The surface this antibody covers on its target, a globin domain-containing protein from Alphaproteobacteria, is mostly helical. It runs along a helix near the N terminus, where charged and hydrophobic side chains mingle, and extends to the following loop, part of another helix and an acidic loop nearby.

The target sequence: MAYSYSAAVEASLERIAELGIDPTSHVYDRLFATHPDMKPHFWRDQDGAIRGEMLAKVFEAILDFIGERRYASHMIRNEIITHEGYDVPRDIFATFFATVGRTLKDLLGDDWTAETDHAWSAMLNDIDAYVRATPRVGAAA

The starting binder, an antibody Fv: VH: QVQLVQSGAEVKKPGASVKVSCKAFGYNLTDYALHWVRQAPGQGLEWVGWIFSRWGLIRYAQKFQGRVTMTRDTSISTAYMELSRLRSDDTAVYYCARNSDGVGAYAFGYWGQGTMVTVSS VL: DIQMTQSPSSVSASVGDRVTIACQASQSVRSFLNWYQQRPGKAPQLLIYKASTLHSGVPSRFSGSGSGTDFTLTINSLQPEDFATYYCQQTKSRPYTFGGGTKLEIK

Here is the predicted structure of the unmutated complex.
């Protein structure tokens, strides 16, 4: 395995898929409950298509991040730049991945073991370091 | 209401392939994992594998690895299971099944009617 | 693979009887244990999931208990429609294995 947490994170994502529950609404419900200031940024998304597409990109980034990390820096950087263009502060973007983790924990219930929890915490710490290292919009390359 | 409707019975010779279809009604096929389970005559149930194309996940039981292929055509809401290099002990009823909607429920709440596949020389 | 062992393989009982069916896993499946009923010539139907939760529409005479490796399905006051084959299934880890089945026959 490329990283110590990869197998446990991948297994948890497979379990979410097996549940057959669309996590999109649960993720955004949790995000808006904890960060109400984010809700105006999605007023144009009447059928949830934009939110669904954004979350799918996040899962793709996570899957790459726990594997070969060929795309993860580009995807994370592009998502930070895109969200800052919609007046979404970088600090809230960094917590979006944590919101995903907490939402999946709630959805998996008893299937979320101590090993799963540790693995997600470790991965989220690495992702947070990646986000903090990303140059700010308008900074020199 | 959720319903899974499978293709009709098949008779095949050893060495051939069979492709069973499962048409989904009442839900979006891409939003749920779909499982395949078989049952030899007079025998118990055996999990074959599952597909969830949202995240590109397909998993087969080791026993079927290399002989089974699970696919789907979302434009007609239909999933497929193909089993190749058939043997007489592949004679079984093949079911498709979908997860229940309950939180933390990994159970199969919806089943197709089954497709009998008979392999004989 | 997690092996699921059901006992007994068959049981004869009368309408009104109480029947218990056991299911044992070769390693802990925690609460990820389901029970299915299968009538002759029909697809299985879900009875119980997460060891003890009744599926929608299942009569309250069915109950499930257990965790870890040892599980029980109980049918109180058997009805004519309960004579069928019953399967346990673990969904903790792939492959999602089934028990060998218990055929419940009228005495």
């Amino acid at each position: 395995m490329a990283y110590s947490y990869s197998a446990a994170v991948e297994a948890s994502l497979e379990r979410i898929a097996e549940l057959g529950i669309d996590p999109t609404s649960h993720v955004y419900d949790r995000l808006f409950a904890t960060h109400p200031d984010m809700k105006p940024h999605f007023w144009r998304d009447q059928d949830g298509a934009i939110r669904g597409e954004m979350l799918a990109k996040v899962f793709e980034a996570i899957l790459d991040f726990i594997g070969e990390r060929r795309y993860a820096s580009h995807m994370i950087r592009n998502e930070i730049i895109t969200h800052e263009g919609y007046d979404v502060p970088r600090d809230i973007f960094a917590t979006f991945f944590a919101t995903v983790g907490r939402t999946l924990k709630d959805l998996l219930g008893d299937d979320w073991t101590a090993e799963t929890d540790h693995a997600w915490s470790a991965m989220l710490n690495d992702i947070d370091a990646y986000v903090r290292a990303t140059p700010r919009v308008g900074a020199a390359a | 209401q959720v319903q899974l409707v499978q293709s009709g019975a098949e008779v095949k010779k050893p060495g051939a392939s069979v492709k069973v279809s499962c048409k989904a009604f009442g839900y979006n096929l891409t939003d749920y994992a779909l499982h395949w389970v078989r049952q030899a005559p007079g025998q118990g149930l055996e999990w074959v594998g599952w597909i969830f194309s949202r995240w590109g996940l397909i998993r087969y039981a080791q026993k079927f690895q290399g002989r089974v292929t699970m696919t789907r055509d979302t434009s007609i809401s239909t999933a497929y299971m193909e089993l190749s290099r058939l043997r007489s002990d592949d004679t079984a009823v093949y079911y498709c099944a979908r997860n229940s909607d309950g939180v933390g429920a990994y159970a199969f709440g919806y089943w197709g009617q089954g497709t009998m596949v008979t392999v004989s020389s | 693979d997690i092996q699921m062992t059901q006992s007994p393989s068959s049981v004869s009982a009368s309408v009104g009887d109480r029947v218990t069916i056991a299911c044992q896993a070769s390693q802990s499946v925690r609460s990820f244990l389901n029970w299915y009923q299968q009538r002759p010539g029909k697809a299985p139907q879900l009875l119980i999931y997460k060891a003890s939760t009744l599926h929608s529409g299942v009569p309250s005479r069915f109950s499930g208990s257990g965790s870890g490796t040892d599980f029980t399905l109980t049918i109180n006051s058997l009805q004519p429609e309960d004579f069928a084959t019953y399967y346990c299934q673990q969904t903790k880890s792939r492959p999602y294995t089934f028990g060998g089945g218990t055929k419940l026959e009228i005495k």

All structures and effects described here come from computational prediction, not from measurement. Binder residues carry H: for the heavy chain or L: for the light chain, target residues have no prefix, and numbering is sequential along each chain. Each candidate is made from the best design so far and compared with it.

## Candidate 1: H:Y106A

H:Y106A, in CDR-H3, improves predicted binding. The tyrosine lies against Arg15, Glu18, Leu19 and Asp111 and hydrogen bonds to Asp111, whereas alanine only grazes Glu18 and Leu19. H:Tyr32 also leaves Gly20 and L:Arg30 loses its bond to the Asp110 backbone, while L:Phe32 gains contact with Leu19. The large ring may have kept the binder from seating well, despite all its contacts. The edit is carried forward.

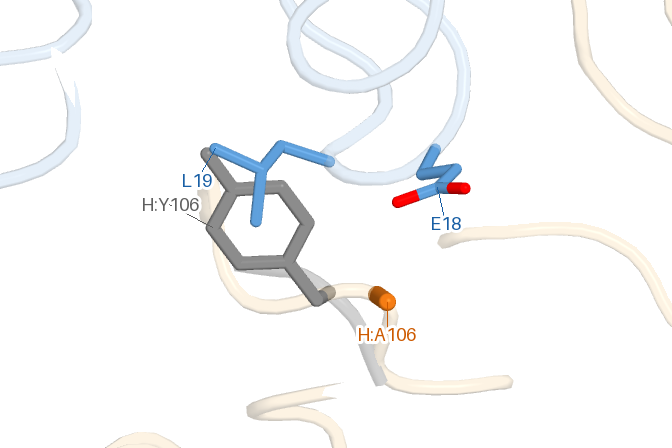
H:Y106A near Glu18 and Leu19, with the old binder laid onto the new pose, the old side chain gray, the new one orange and target residues blue. Each close-up shows one of several predicted models, with close polar atoms joined by dashes; only those that persist from model to model count as bonds in the text.

## Candidate 2: H:G104V

H:G104V, in the same loop, is predicted to be neutral. Glycine skims Leu19 and Ile21, and valine rests more fully against Ile21. This pairing of hydrophobic side chains looks reasonable but brings no clear benefit, so glycine stays.

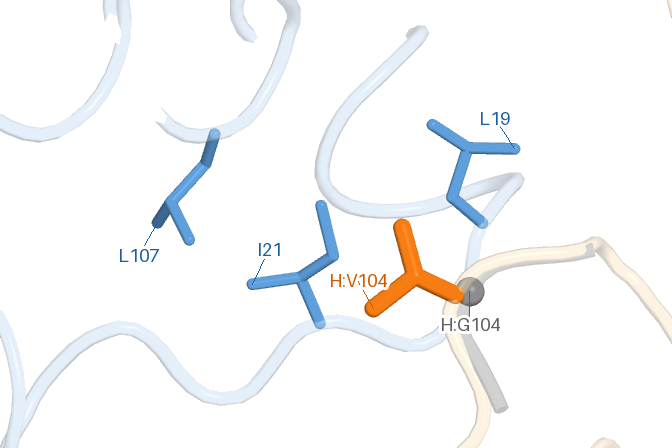
H:G104V with target residues Leu19, Ile21 and Leu107.

## Candidate 3: L:K92D

The predicted effect of L:K92D, in CDR-L3, is positive. Both residues hydrogen bond to Arg15 through their backbone, so that contact does not explain the gain. Charge may: lysine puts a positive group in the neighborhood of the target's arginine, and aspartate offers a complementary negative one. The edit joins H:Y106A in the best design so far.

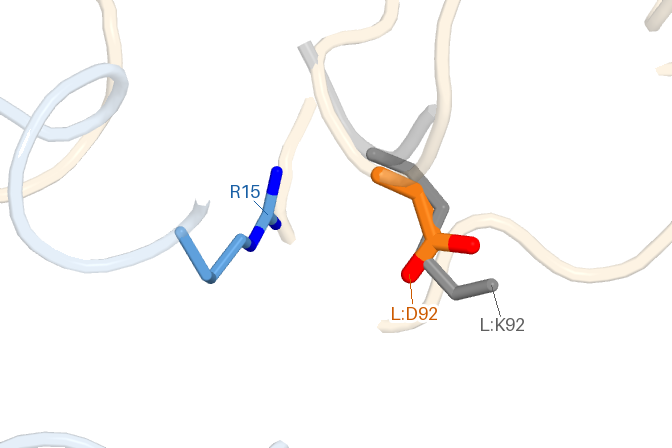
L:K92D beside the target's Arg15.

## Candidate 4: L:F32Y

With L:F32Y, in CDR-L1, predicted binding is essentially unchanged. Tyrosine preserves the ring's contact with Leu19 and adds a hydrogen bond to Asp111, while L:Arg30 comes against Asp110. The new bond may only repay the cost of taking polar groups out of water. Phenylalanine is retained.

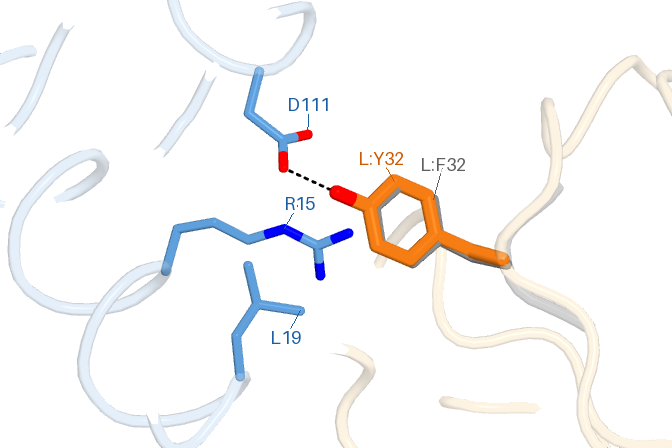
L:F32Y among the target's Arg15, Leu19 and Asp111.

## Candidate 5: H:R54N

H:R54N, in CDR-H2, underperforms in silico. Arginine makes only glancing contact with Ala56, and asparagine has no consistent partner on the target. So small a difference hardly accounts for the loss, though the positive charge might be useful at longer range against this acidic surface. The edit is dropped.

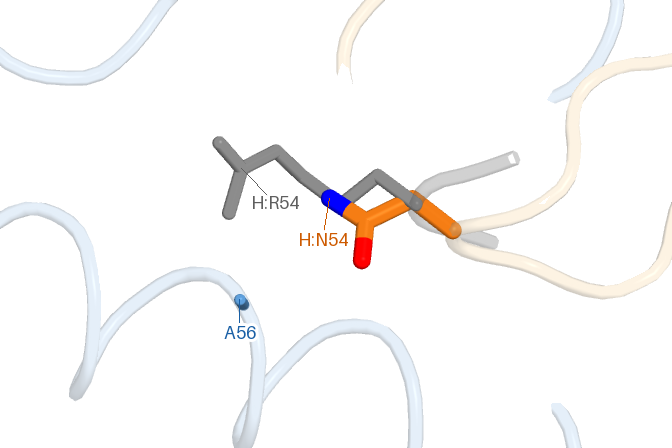
H:R54N shown with the target's Ala56.

## Candidate 6: H:R54G

H:R54G reduces predicted binding too. Removing the side chain exchanges a faint contact with Ala56 for a faint one with Glu60, which again explains little. Glycine and asparagine both lack arginine's charge and reach, consistent with an electrostatic role for this position. H:Arg54 stays.

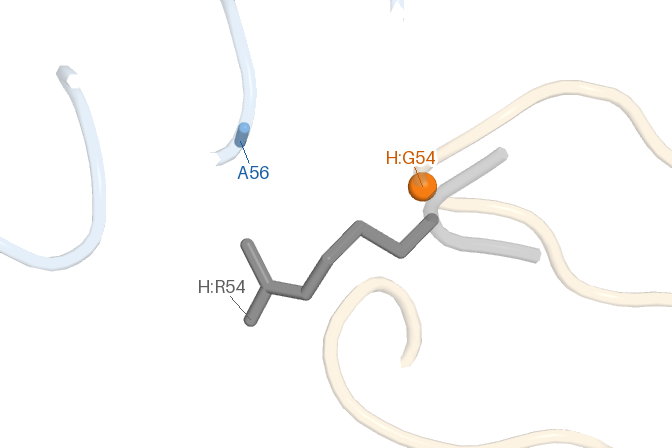
H:R54G shown with the target's Ala56.

## Candidate 7: H:A106V

Back in CDR-H3, H:A106V is predicted to be deleterious. Alanine by now sits against Leu19, while valine meets Arg15 and Glu18 instead. The starting contacts of H:Tyr32 with Gly20 and L:Arg30 with Asp110 return. However, L:Phe32 leaves Leu19, and the hydrogen bonds from H:Asn99 to the Glu18 backbone and from the L:Asp92 backbone to Arg15 break. Even modest bulk appears to shift the binder, so alanine is kept.

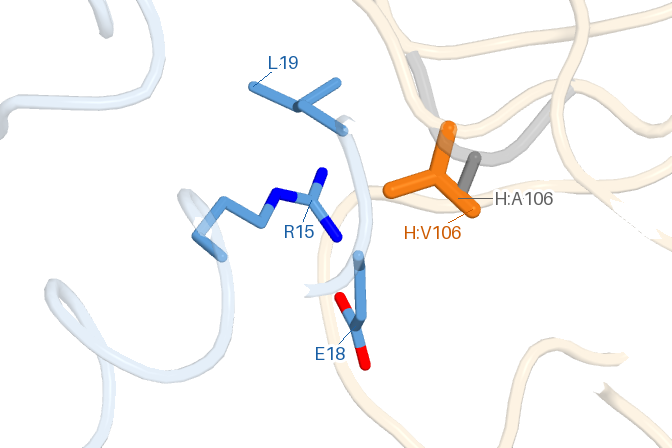
H:A106V with Arg15, Glu18 and Leu19, the old binder superimposed on the new pose.

## Candidate 8: L:R30N

L:R30N, in CDR-L1, has a strongly negative predicted effect. Arginine forms a salt bridge with Asp111, despite lying near the similarly charged Arg15. Asparagine makes no lasting target contact. L:Phe32 now touches Asp111, but L:Asp92 also ends up close to that acid. A lost attraction and a new repulsion plausibly combine, and the edit is set aside.

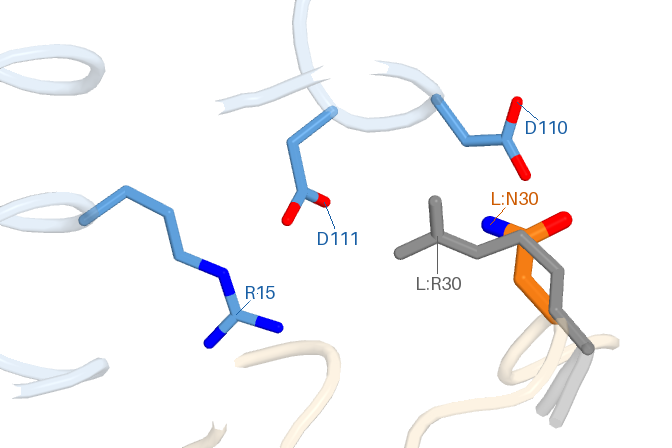
L:R30N with target residues Arg15, Asp110 and Asp111.

## Candidate 9: L:R30K

Predicted binding is also greatly reduced by L:R30K. Lysine keeps the charge, yet the salt bridge to Asp111 dwindles to a marginal contact. L:Phe32 loses Leu19 and L:Asp92 loses its backbone bond to Arg15, although H:Leu57 picks up Leu63. Taken with the asparagine result, this suggests that the site needs arginine's length and broad guanidinium group. L:Arg30 remains.

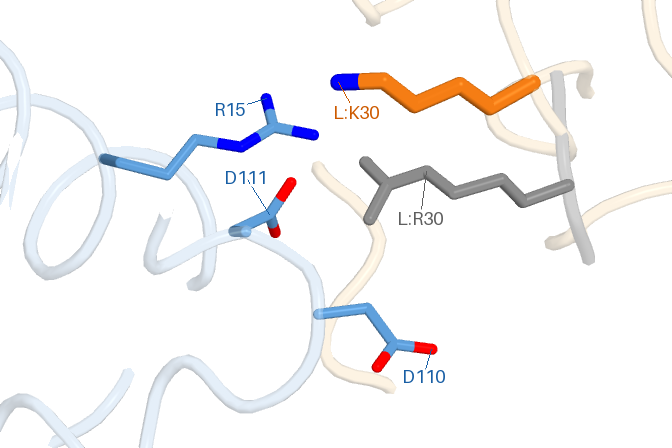
L:R30K with target residues Arg15, Asp110 and Asp111.

## Candidate 10: L:Y96N

L:Y96N, in CDR-L3, leaves predicted binding about the same. Tyrosine hydrogen bonds to Arg15 and Glu18 and leans on the latter. Asparagine retains only a bond to Glu18, while H:Ala106 gains contact with that glutamate. Tyrosine's extra interactions seem to offer little net advantage, but the edit is not carried forward.

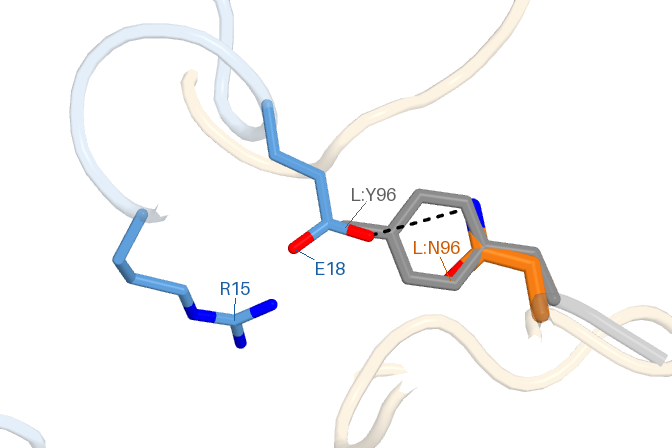
L:Y96N near the target's Arg15 and Glu18.

## Candidate 11: H:A106W

H:A106W underperforms the best design so far in silico. Where alanine touches Leu19, tryptophan spreads over Arg15, Glu18, Leu19, Leu108 and Asp111 and hydrogen bonds to the Arg15 backbone. Other heavy chain residues gain contacts with Glu18 and Gly20. As with valine, though, L:Phe32 parts from Leu19 and L:Asp92 from Arg15. Bulk here seems to cost more in overall fit than it earns locally, and alanine stays.

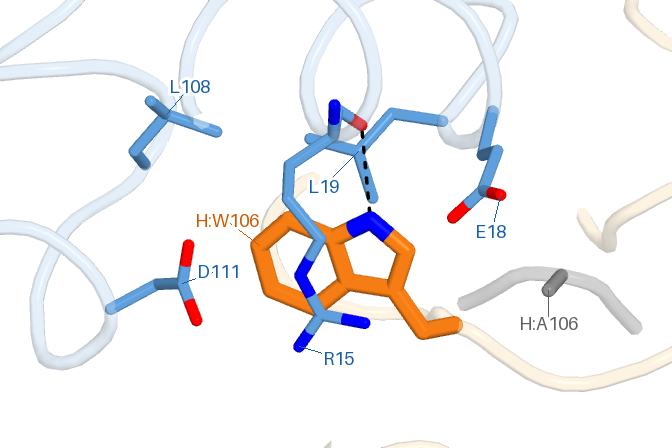
H:A106W among Arg15, Glu18, Leu19, Leu108 and Asp111 of the target.

## Candidate 12: L:Y96F

L:Y96F is predicted to be beneficial. Without its hydroxyl, the ring gives up the hydrogen bonds to Arg15 and Glu18 but still rests on Glu18. Meanwhile H:His35 gains a hydrogen bond to the Glu18 backbone, and H:Ala106 forms a main-chain bond with the backbone of Leu19. A nonpolar ring may let the helix end settle in a way that polar tyrosine and asparagine do not. The edit is carried forward.

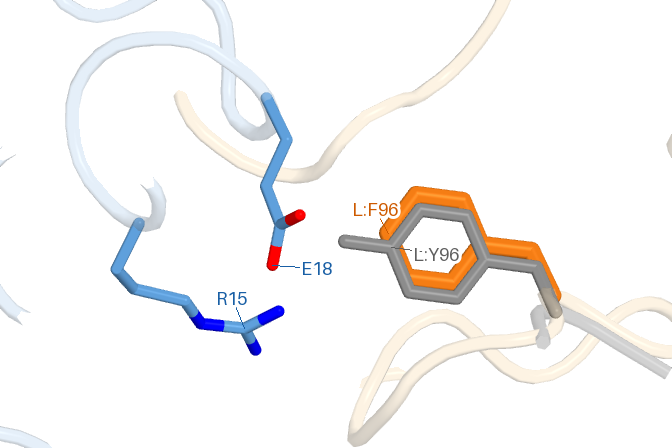
L:Y96F near the target's Arg15 and Glu18.

## Candidate 13: H:A106V

H:A106V, now alongside L:Phe96, again has a negative predicted effect. Valine touches Glu18 but forfeits alanine's contact and backbone bond with Leu19. H:His35 and H:Asn99 lose their bonds to the Glu18 backbone, and H:Asn99 leaves Gly20. The branched side chain probably obstructs the close approach these bonds require, so alanine is retained.

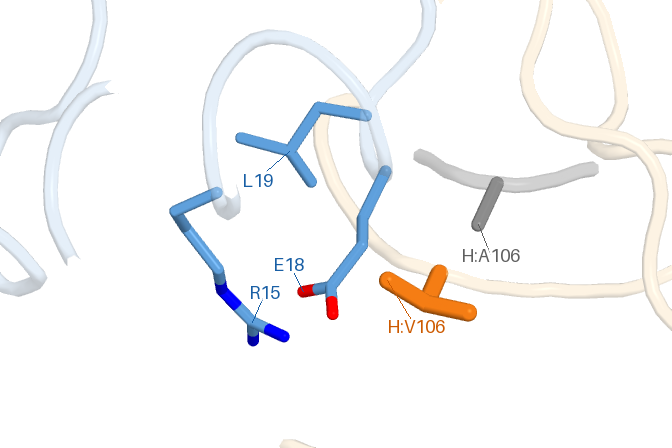
H:A106V with target residues Arg15, Glu18 and Leu19.

## Candidate 14: H:A33W

H:A33W, in CDR-H1, sharply reduces predicted binding. Alanine just brushes Ala17. With tryptophan, the complex cannot be modelled reliably, so its contacts are unknown. One possible reason is that the indole has no room against the helix. The edit is discarded.

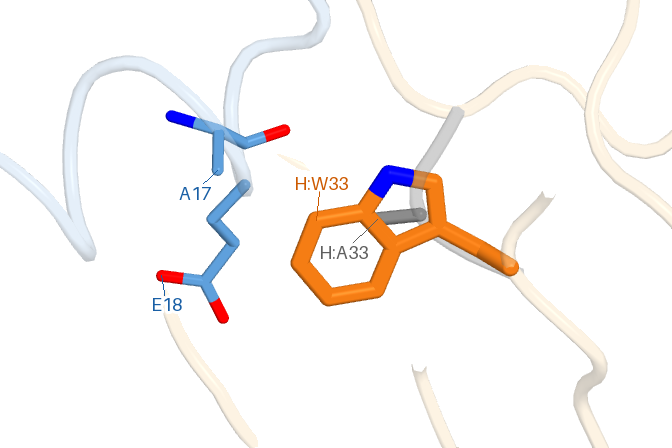
H:A33W shown with the target's Ala17 and Glu18.

## Candidate 15: L:F32Y

L:F32Y, this time with L:Phe96 present, is again predicted to be neutral. Either ring lies against Leu19, and tyrosine's added hydrogen bond to Asp111 still brings no clear gain. Phenylalanine stays.

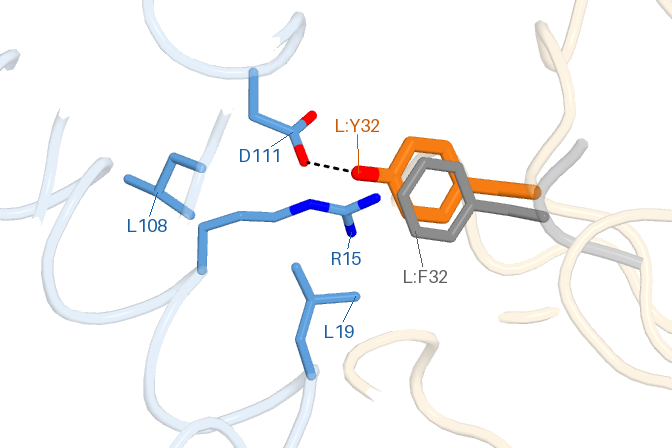
L:F32Y with target residues Arg15, Leu19, Leu108 and Asp111.

## What the target wants from a binder

The best design overall carries H:Y106A/L:K92D/L:Y96F. It far outperforms the starting antibody in silico, and its interface is predicted with confidence.

Its sequence: VH: QVQLVQSGAEVKKPGASVKVSCKAFGYNLTDYALHWVRQAPGQGLEWVGWIFSRWGLIRYAQKFQGRVTMTRDTSISTAYMELSRLRSDDTAVYYCARNSDGVGAAAFGYWGQGTMVTVSS VL: DIQMTQSPSSVSASVGDRVTIACQASQSVRSFLNWYQQRPGKAPQLLIYKASTLHSGVPSRFSGSGSGTDFTLTINSLQPEDFATYYCQQTDSRPFTFGGGTKLEIK

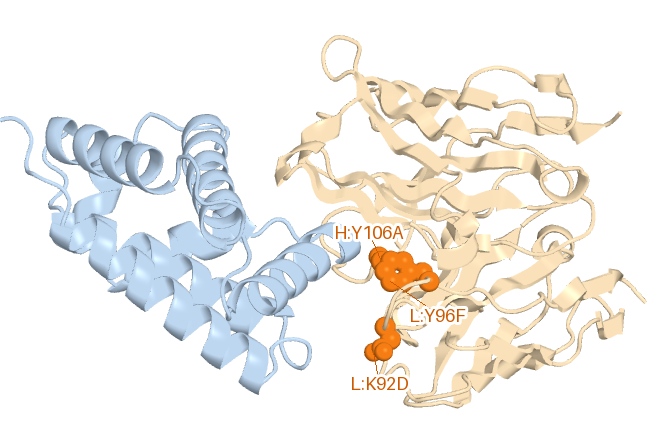
The whole final complex, with the target pale blue, the binder pale orange and side chains that differ from the start as orange spheres.

In the modelled complex, CDR-H2 supplies aromatic cover. H:Trp55 lies across Leu13, Ile16, Ala17, Phe59 and Leu63, with H:Trp50 and H:Phe52 also meeting Ala17. Arginines answer the helix's acids, H:Arg59 pairing with Glu10 and Glu14, and L:Arg94 with Glu14 and Glu18. No candidate varies these positions, so their importance is inferred from structure alone.

Among the edited positions, the predictions strongly favor L:Arg30 opposite Asp111, where even lysine is no substitute. They also favor H:Arg54, for less obvious reasons, an acidic L:Asp92 near Arg15, and the nonpolar ring of L:Phe96 against Glu18. Either phenylalanine or tyrosine serves at L:32, against Leu19.

The predictions favor keeping H:Ala33 and H:Ala106 small. At H:106, this appears to let the heavy chain hydrogen bond to the backbone of Glu18 and Leu19. The main things to avoid are bulk at either alanine and the loss of L:Arg30 or H:Arg54. On this surface, a close fit with complementary charges is predicted to matter more than extra side-chain contacts.